User: The target is YoeB, a bacterial endoribonuclease, and the binder is a nanobody, numbered sequentially along its chain.

Target: MTYVWDADAWSDYLYWQVQDRRTLKRINELLKDIARGAAQDTPHEGIGKPEALKHGLHDYWSRRISDEHRLIYKLVDDEIRIAACRYHYTP

Starting nanobody: QWQLVESGGGLVQAGGSLRLSCTASGFTISTANQGWYRQTAGNEREWVAFITSGGSTDYADSVKGRFTISRDNAKNTVYLQMNSLKPEDTAVYYCAALDSTTLEMSWGQGTPVTVSS

Structure prediction before any mutation:
């Protein structure tokens, strides 16, 4: 599995590198858990209360970073595509 | 083992230009996110520019319109073209890369840039 970042998602990730290393660590834990689940054919079972987003054109999912922040992602083939990792973004 | 080596730093007059290079070994740059950071004495390292594995770019507000990040995949090298340089751009410039599979960050040793008034 390869992590593929939208430009906005990458900007969110860099924000956490500077502002709050604990939140960055949490995001990394969620991402590794998505990859683990994908390898076991259970990509949306795991930490952070995975929820399918019912808005937008495609199969995006959410996991909780904290009360205020969500990890928004989509699985396509061998890729974990990250759309956002700050705020309650809905694609 | 991922290694990044910066070059192209030096002394330049305000209004001048420099091109920084970051040559990678141990990985193919098209599979990673790369960025440039800079640090002045006594301050935290600040982000300057990035390029994602997919080729998307963005810049810090302080350098937009003056700096351009690019890649040459054949040379496994990322560039930072710095135009219209200001004394405030004086810093040590660092190249960094994120492994898109492991989420491990690698850093270069830095190349100093001094912009004189």
């Amino acid at each position: 599995m390869t992590y593929v970042w939208d430009a906005d998602a990458w900007s969110d990730y860099l924000y956490w590198q500077v502002q709050d290393r604990r939140t960055l660590k949490r995001i990394n834990e969620l991402l590794k858990d998505i990859a683990r689940g994908a390898a076991q054919d259970t990509p949306h079972e795991g930490i952070g209360k995975p929820e399918a987003l019912k808005h937008g054109l495609h199969d995006y999912w959410s996991r909780r970073i904290s009360d205020e922040h969500r990890l928004i992602y989509k699985l396509v083939d061998d890729e974990i595509r990250i759309a956002a990792c700050r705020y309650h973004y809905t694609p | 083992q991922w290694q990044l080596v910066e070059s192209g730093g030096g002394l330049v007059q305000a209004g001048g230009s420099l091109r920084l290079s970051c040559t990678a070994s141990g990985f193919t740059i098209s599979t990673a996110n790369q960025g440039w950071y800079r640090q002045t004495a006594g301050n935290e390292r600040e982000w300057v520019a990035f390029i994602t594995s997919g080729g998307s770019t963005d810049y810090a507000d302080s350098v937009k319109g003056r700096f351009t990040i690019s890649r040459d995949n054949a040379k496994n090298t990322v560039y930072l073209q710095m135009n219209s340089l200001k004394p405030e751009d004086t810093a040590v410039y660092y190249c960094a890369a994120l492994d898109s599979t492991t989420l491990e960050m690698s850093w270069g040793q830095g190349t100093p840039v001094t912009v004189s008034s």

Where do they meet?

Advisor: The site spans the target's N-terminal strand, including Y3 and W5, and neighbouring helices. Binder N33, F50, T52 and L98 surround target W10, while W47 and F50 cover target L14. Binder Y37 hydrogen-bonds to target Q17, S100 pairs backbones with target Y3, and L103 rests against target Y3, N28 and L31. All structures and outcomes here are computed, so they are plausible but unconfirmed by measurement.

User: With that design as the baseline, what does the binder mutation S100K do?

Advisor: Predicted binding is far weaker. In CDR3, serine makes a backbone hydrogen bond to target Y3, but the lysine variant cannot be placed reliably. A positive charge may be unwelcome beside this strand.

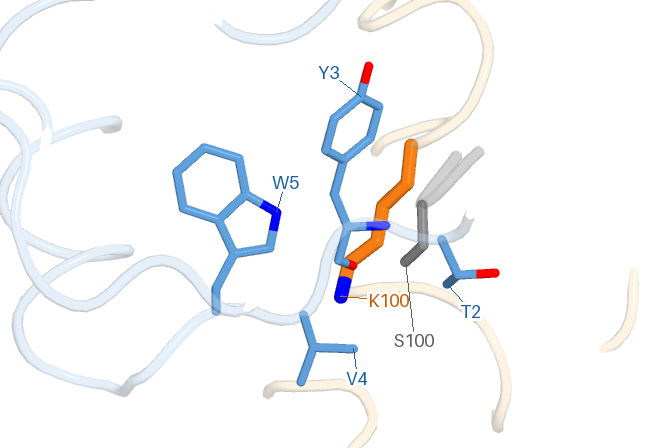
S100K overlaid on the earlier pose near target Y3 and W5, with the old side chain gray, the new one orange and target residues blue. In every panel, a dashed line is a polar contact in that particular model; the description keeps to bonds found in a majority of the models.

User: And S100G?

Advisor: It outperforms the start in silico and becomes the baseline. Glycine keeps the backbone bond to target Y3, which needs no serine hydroxyl. That unchanged contact does not explain the gain.

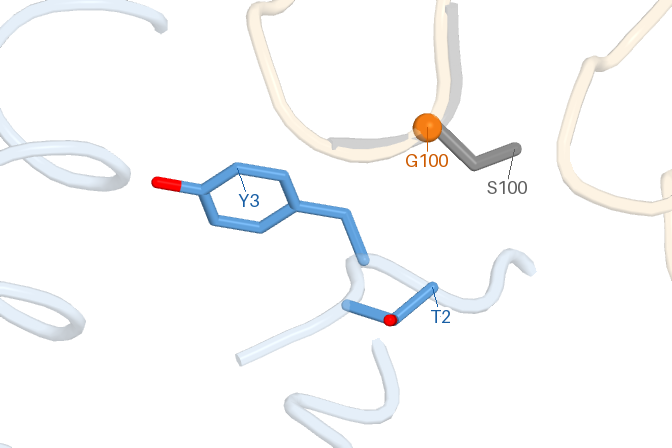
S100G beside target T2 and Y3.

User: What about D58K in CDR2?

Advisor: Computed binding goes down sharply. Aspartate only grazes target S11, whereas lysine hydrogen-bonds to it. Reversing the charge apparently carries a cost that the contacts do not reveal.

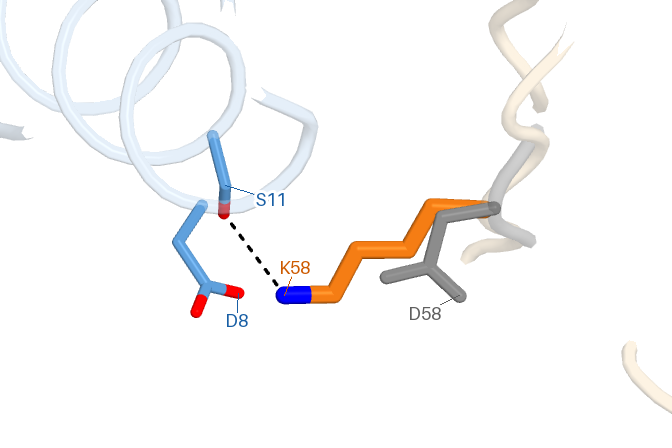
D58K near target D8 and S11.

User: How does T101L fare?

Advisor: It is far inferior by the score. Threonine brushes target M1, T2 and Y3, while leucine settles against T2. Closer contact may not repay the loss of a small, polar, branched residue in this loop.

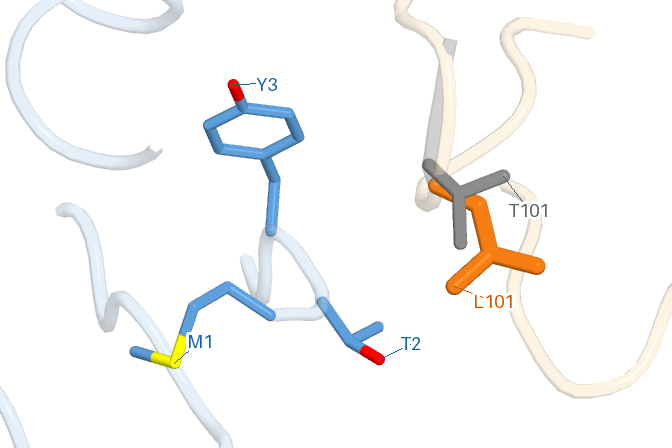
T101L alongside target M1, T2 and Y3.

User: What happens with I29V and N33P together in CDR1?

Advisor: The pair underperforms badly in silico. Binder I29 has no lasting target contact, but N33 lies against target W5 and W10, and the variant has no dependable pose. Proline could distort the backbone there, though this trial cannot separate the mutations.

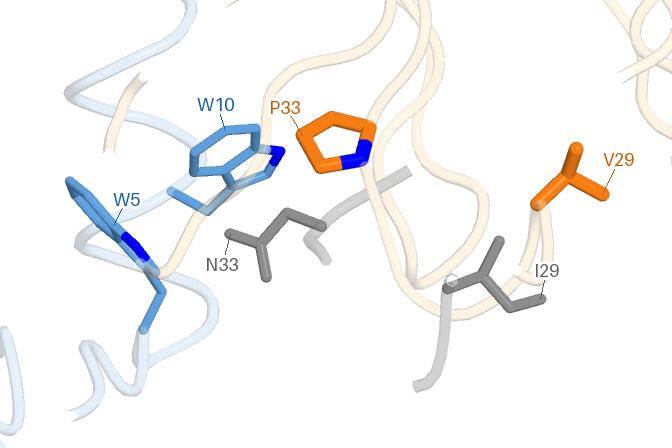
I29V and N33P with target W5 and W10.

User: And L98F with M105F?

Advisor: Predicted binding is much weaker. Binder L98 nestles among target W5, W10 and Y13, and M105 skims target Q17. With both replaced, placement becomes uncertain, perhaps because rigid rings crowd the interface.

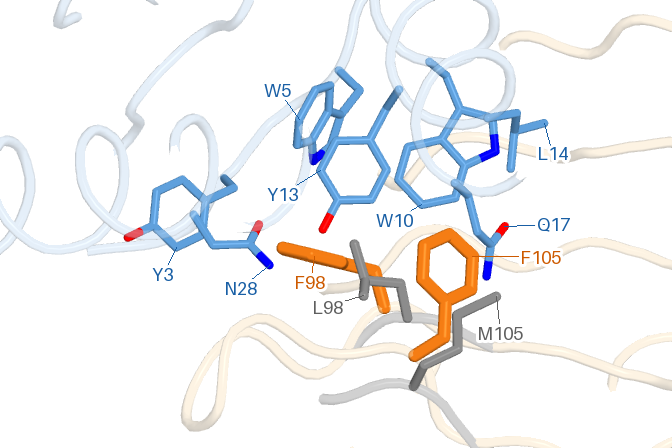
L98F and M105F near target W5, W10, Y13 and Q17.

User: What does Q34M do?

Advisor: Computed binding goes up, so M34 joins G100 in the baseline. Neither glutamine nor methionine touches the target steadily, but binder T31 gains contact with target T2. The effect may be indirect, with a more hydrophobic residue helping to position CDR1.

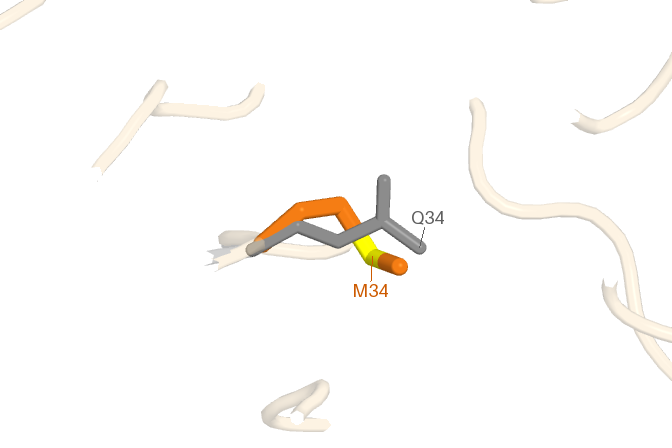
Q34M, with no target residue close enough to be drawn.

User: What about L98F alone?

Advisor: It underperforms the baseline by a wide margin in silico. Phenylalanine keeps leucine's contacts with target W10 and Y13 but loses W5. The pose shifts and binder N33 also loses target W5, suggesting that the ring fits this aromatic cluster poorly.

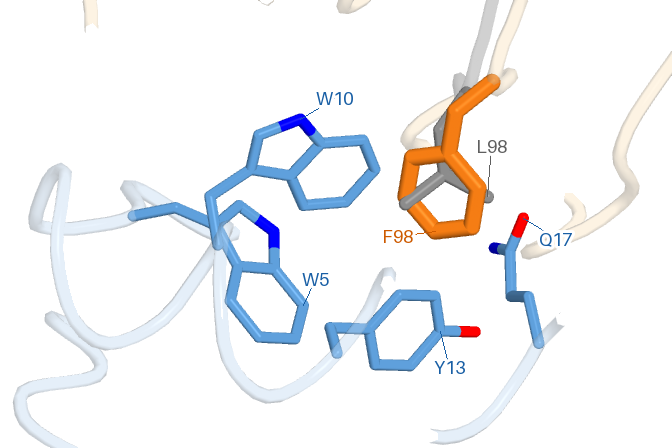
L98F among target W5, W10, Y13 and Q17.

User: How about D58K with T101V?

Advisor: This variant is inferior by the score. Where aspartate only skirts target S11, lysine hydrogen-bonds to it, meets target A7 and forms a salt bridge with target D8. Valine, like threonine, lightly touches the target's first residues. The added contacts leave the decline unexplained.

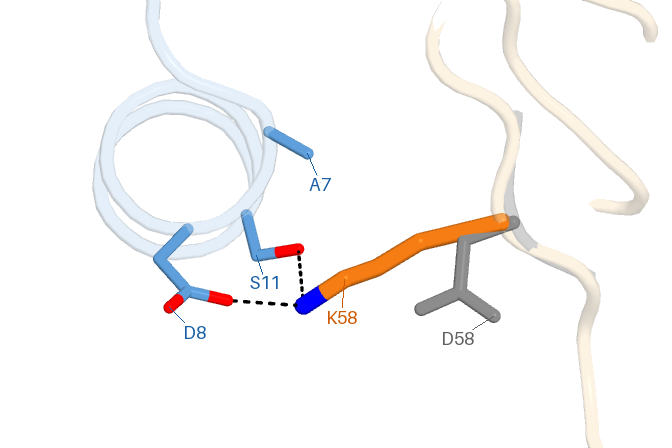
D58K beside target A7, D8 and S11.

User: What comes of N33T with G100S?

Advisor: Computed binding goes down steeply. Binder residue 33 trades target W5 for L14 and adds a hydrogen bond to W10. Binder S100 now meets target W5 and W10, leaving the backbone bond with target Y3 to T101. In this shifted pose, binder W47 moves from target L14 to V18, F50 loses target A7, and T31 loses target T2. The interface seems to slip out of register, though neither mutation can be blamed alone.

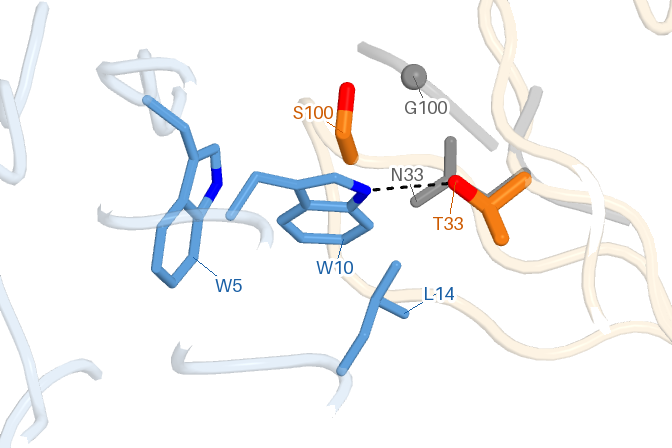
N33T and G100S near target W5, W10 and L14, with the old binder overlaid on the new pose.

User: And L98M with G100L?

Advisor: Predicted binding is stronger, and both enter the baseline alongside M34. Methionine retains target W10 and Y13 but gives up W5, while L100 preserves the backbone bond to target Y3. Binder Y37 fits more closely against target Q17 and F50 reaches target S11, although T31 loses target T2 and N33 loses target W5. Flexible methionine may let the binder settle against the helix, but the credit belongs to the pair.

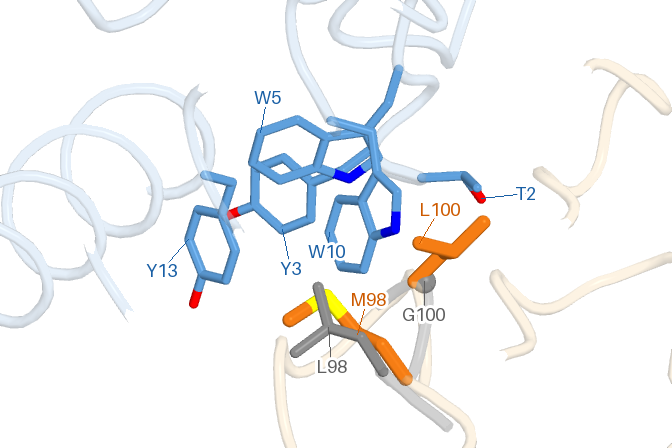
L98M and G100L with target Y3, W5, W10 and Y13.

User: What do F50M and L100I do?

Advisor: Together they are far inferior by the score. Methionine keeps phenylalanine's contacts with target A7, W10 and L14 but misses S11, and isoleucine keeps the bond to target Y3. Binder Y37 switches its hydrogen bond from target Q17 to the L14 backbone, while N33 gains target W5 and the M34 backbone bonds to target W10. Either losing the broad ring or branching close to the backbone at 100 could be responsible.

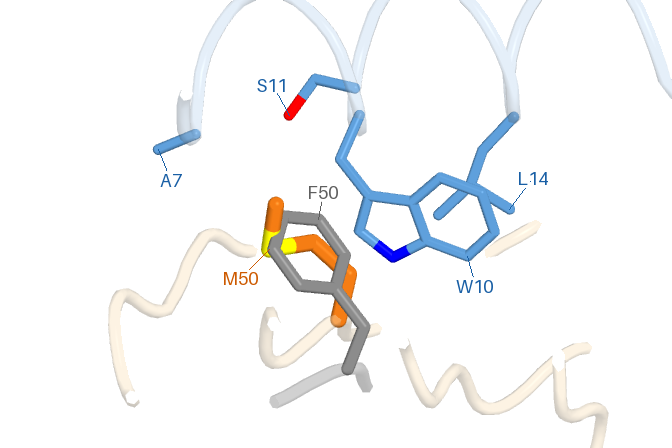
F50M against target A7, W10, S11 and L14.

User: How does M98F compare?

Advisor: Predicted binding is far weaker. Methionine lies against target W10 and Y13, whereas the phenylalanine variant has no trustworthy placement. As with L98F, the position seems to prefer a pliable chain to a ring.

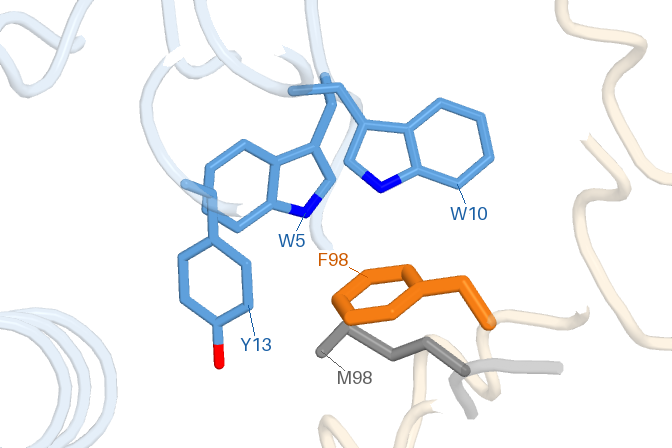
M98F near target W5, W10 and Y13.

User: What about L103G?

Advisor: It underperforms heavily in silico. Leucine spans target Y3, N28, L31 and K32, and with glycine the pose is uncertain. Removing the side chain probably vacates a hydrophobic patch between strand and helix.

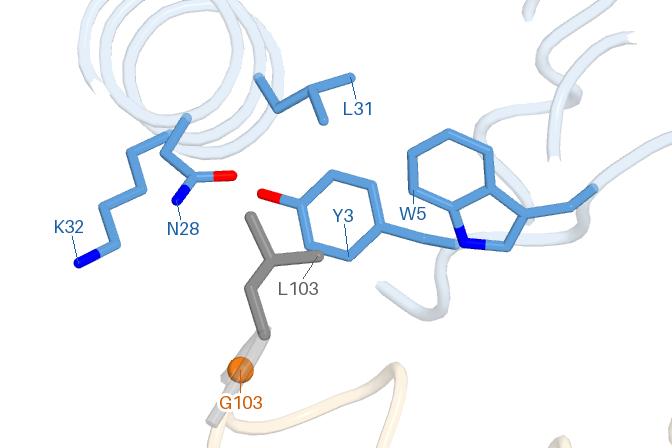
L103G overlaid on the earlier pose near target Y3, N28, L31 and K32.

User: And F50I with S56F?

Advisor: Computed binding goes down a long way. Binder F50 covers target A7, W10, S11 and L14, while S56 just reaches A7, and the variant finds no reliable pose. Isoleucine may cover the helix poorly, or the new ring at 56 may intrude.

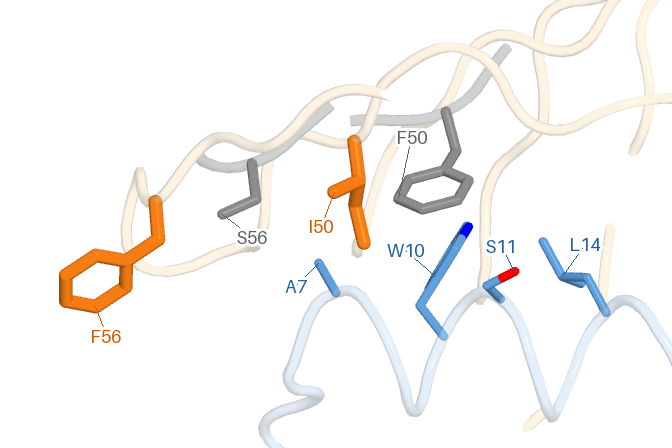
F50I and S56F beside target A7, W10, S11 and L14.

User: What happens with F50E and M105D?

Advisor: The result is much inferior by the score. Acids replace the ring over target W10 and L14 and the methionine near target Q17, and no convincing pose emerges. Burying charge against nonpolar groups is a likely cost, though neither mutation is tested alone.

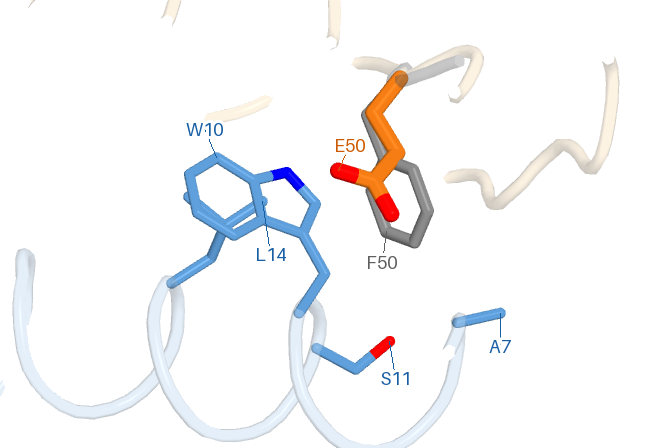
F50E overlaid on the earlier pose near target A7, W10, S11 and L14.

User: How does L103N fare?

Advisor: Predicted binding is much weaker. Asparagine is close to leucine in size, yet the variant cannot be placed with confidence. Its polar amide probably suits target Y3 and L31 less well than leucine's hydrocarbon does.

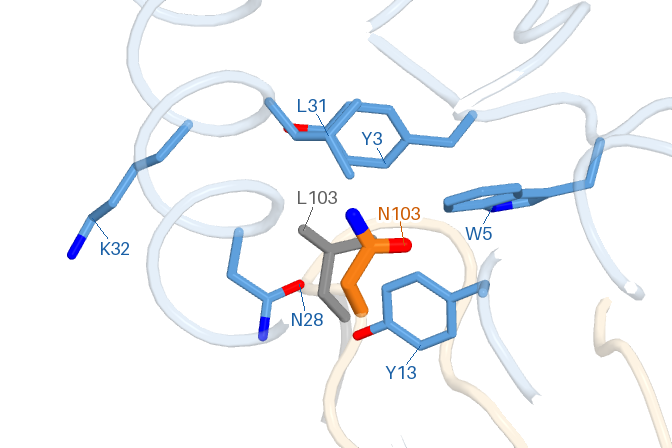
L103N among target Y3, N28, L31 and K32.

User: And D58Y with L103Y?

Advisor: This pair greatly underperforms in silico. Binder D58 has only a glancing contact with target S11, while L103 sits between target Y3 and the helix bearing L31. The variant's pose is unresolved. Tyrosine may be too large at 103, but the mutation at 58 could also contribute.

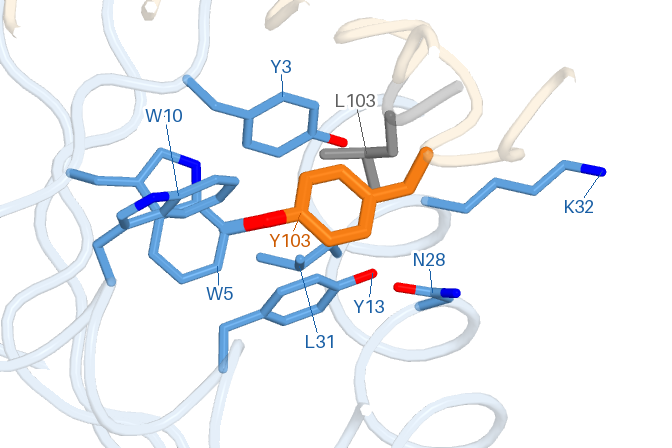
L103Y near target Y3, W5, N28, L31 and K32.

User: Which design ranks highest overall?

Advisor: The one carrying Q34M, L98M and S100L relative to the start. Its predicted binding is far stronger than the start's, and its interface is modelled with confidence.

Final nanobody: QWQLVESGGGLVQAGGSLRLSCTASGFTISTANMGWYRQTAGNEREWVAFITSGGSTDYADSVKGRFTISRDNAKNTVYLQMNSLKPEDTAVYYCAAMDLTTLEMSWGQGTPVTVSS

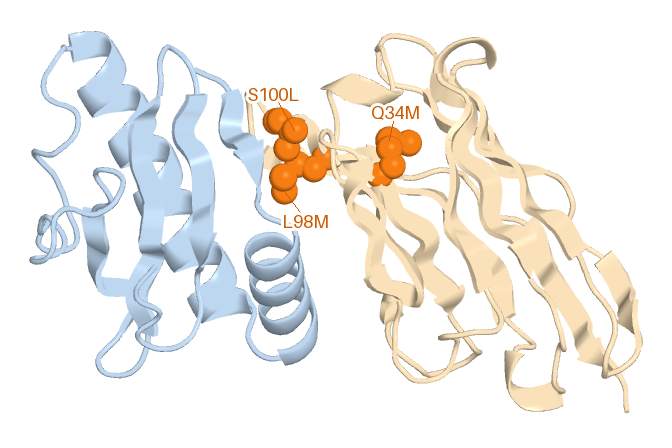
The whole final complex, with the target pale blue, the binder pale orange and side chains that differ from the start as orange spheres.

User: What does this target want from a binder?

Advisor: The predictions favor well-fitted hydrophobic side chains: an aromatic F50 over target W10 and L14, methionine or leucine at 98 against target W10 and Y13, and leucine at 103 beside target Y3 and L31. Binder N33, T52 and W47 complete the cover of the helix, and Y37 hydrogen-bonds to target Q17. Binder position 100 pairs its backbone with target Y3, with glycine or leucine in the favored designs, and M34 appears to help indirectly.

They disfavor phenylalanine at 98, glycine or asparagine at 103, lysine at 58 or 100, and leucine at 101. Every replacement of F50 or N33 also fares poorly, though always alongside another mutation. Overall, the predictions favor preserving this fit and the strand pairing over adding contacts at the rim.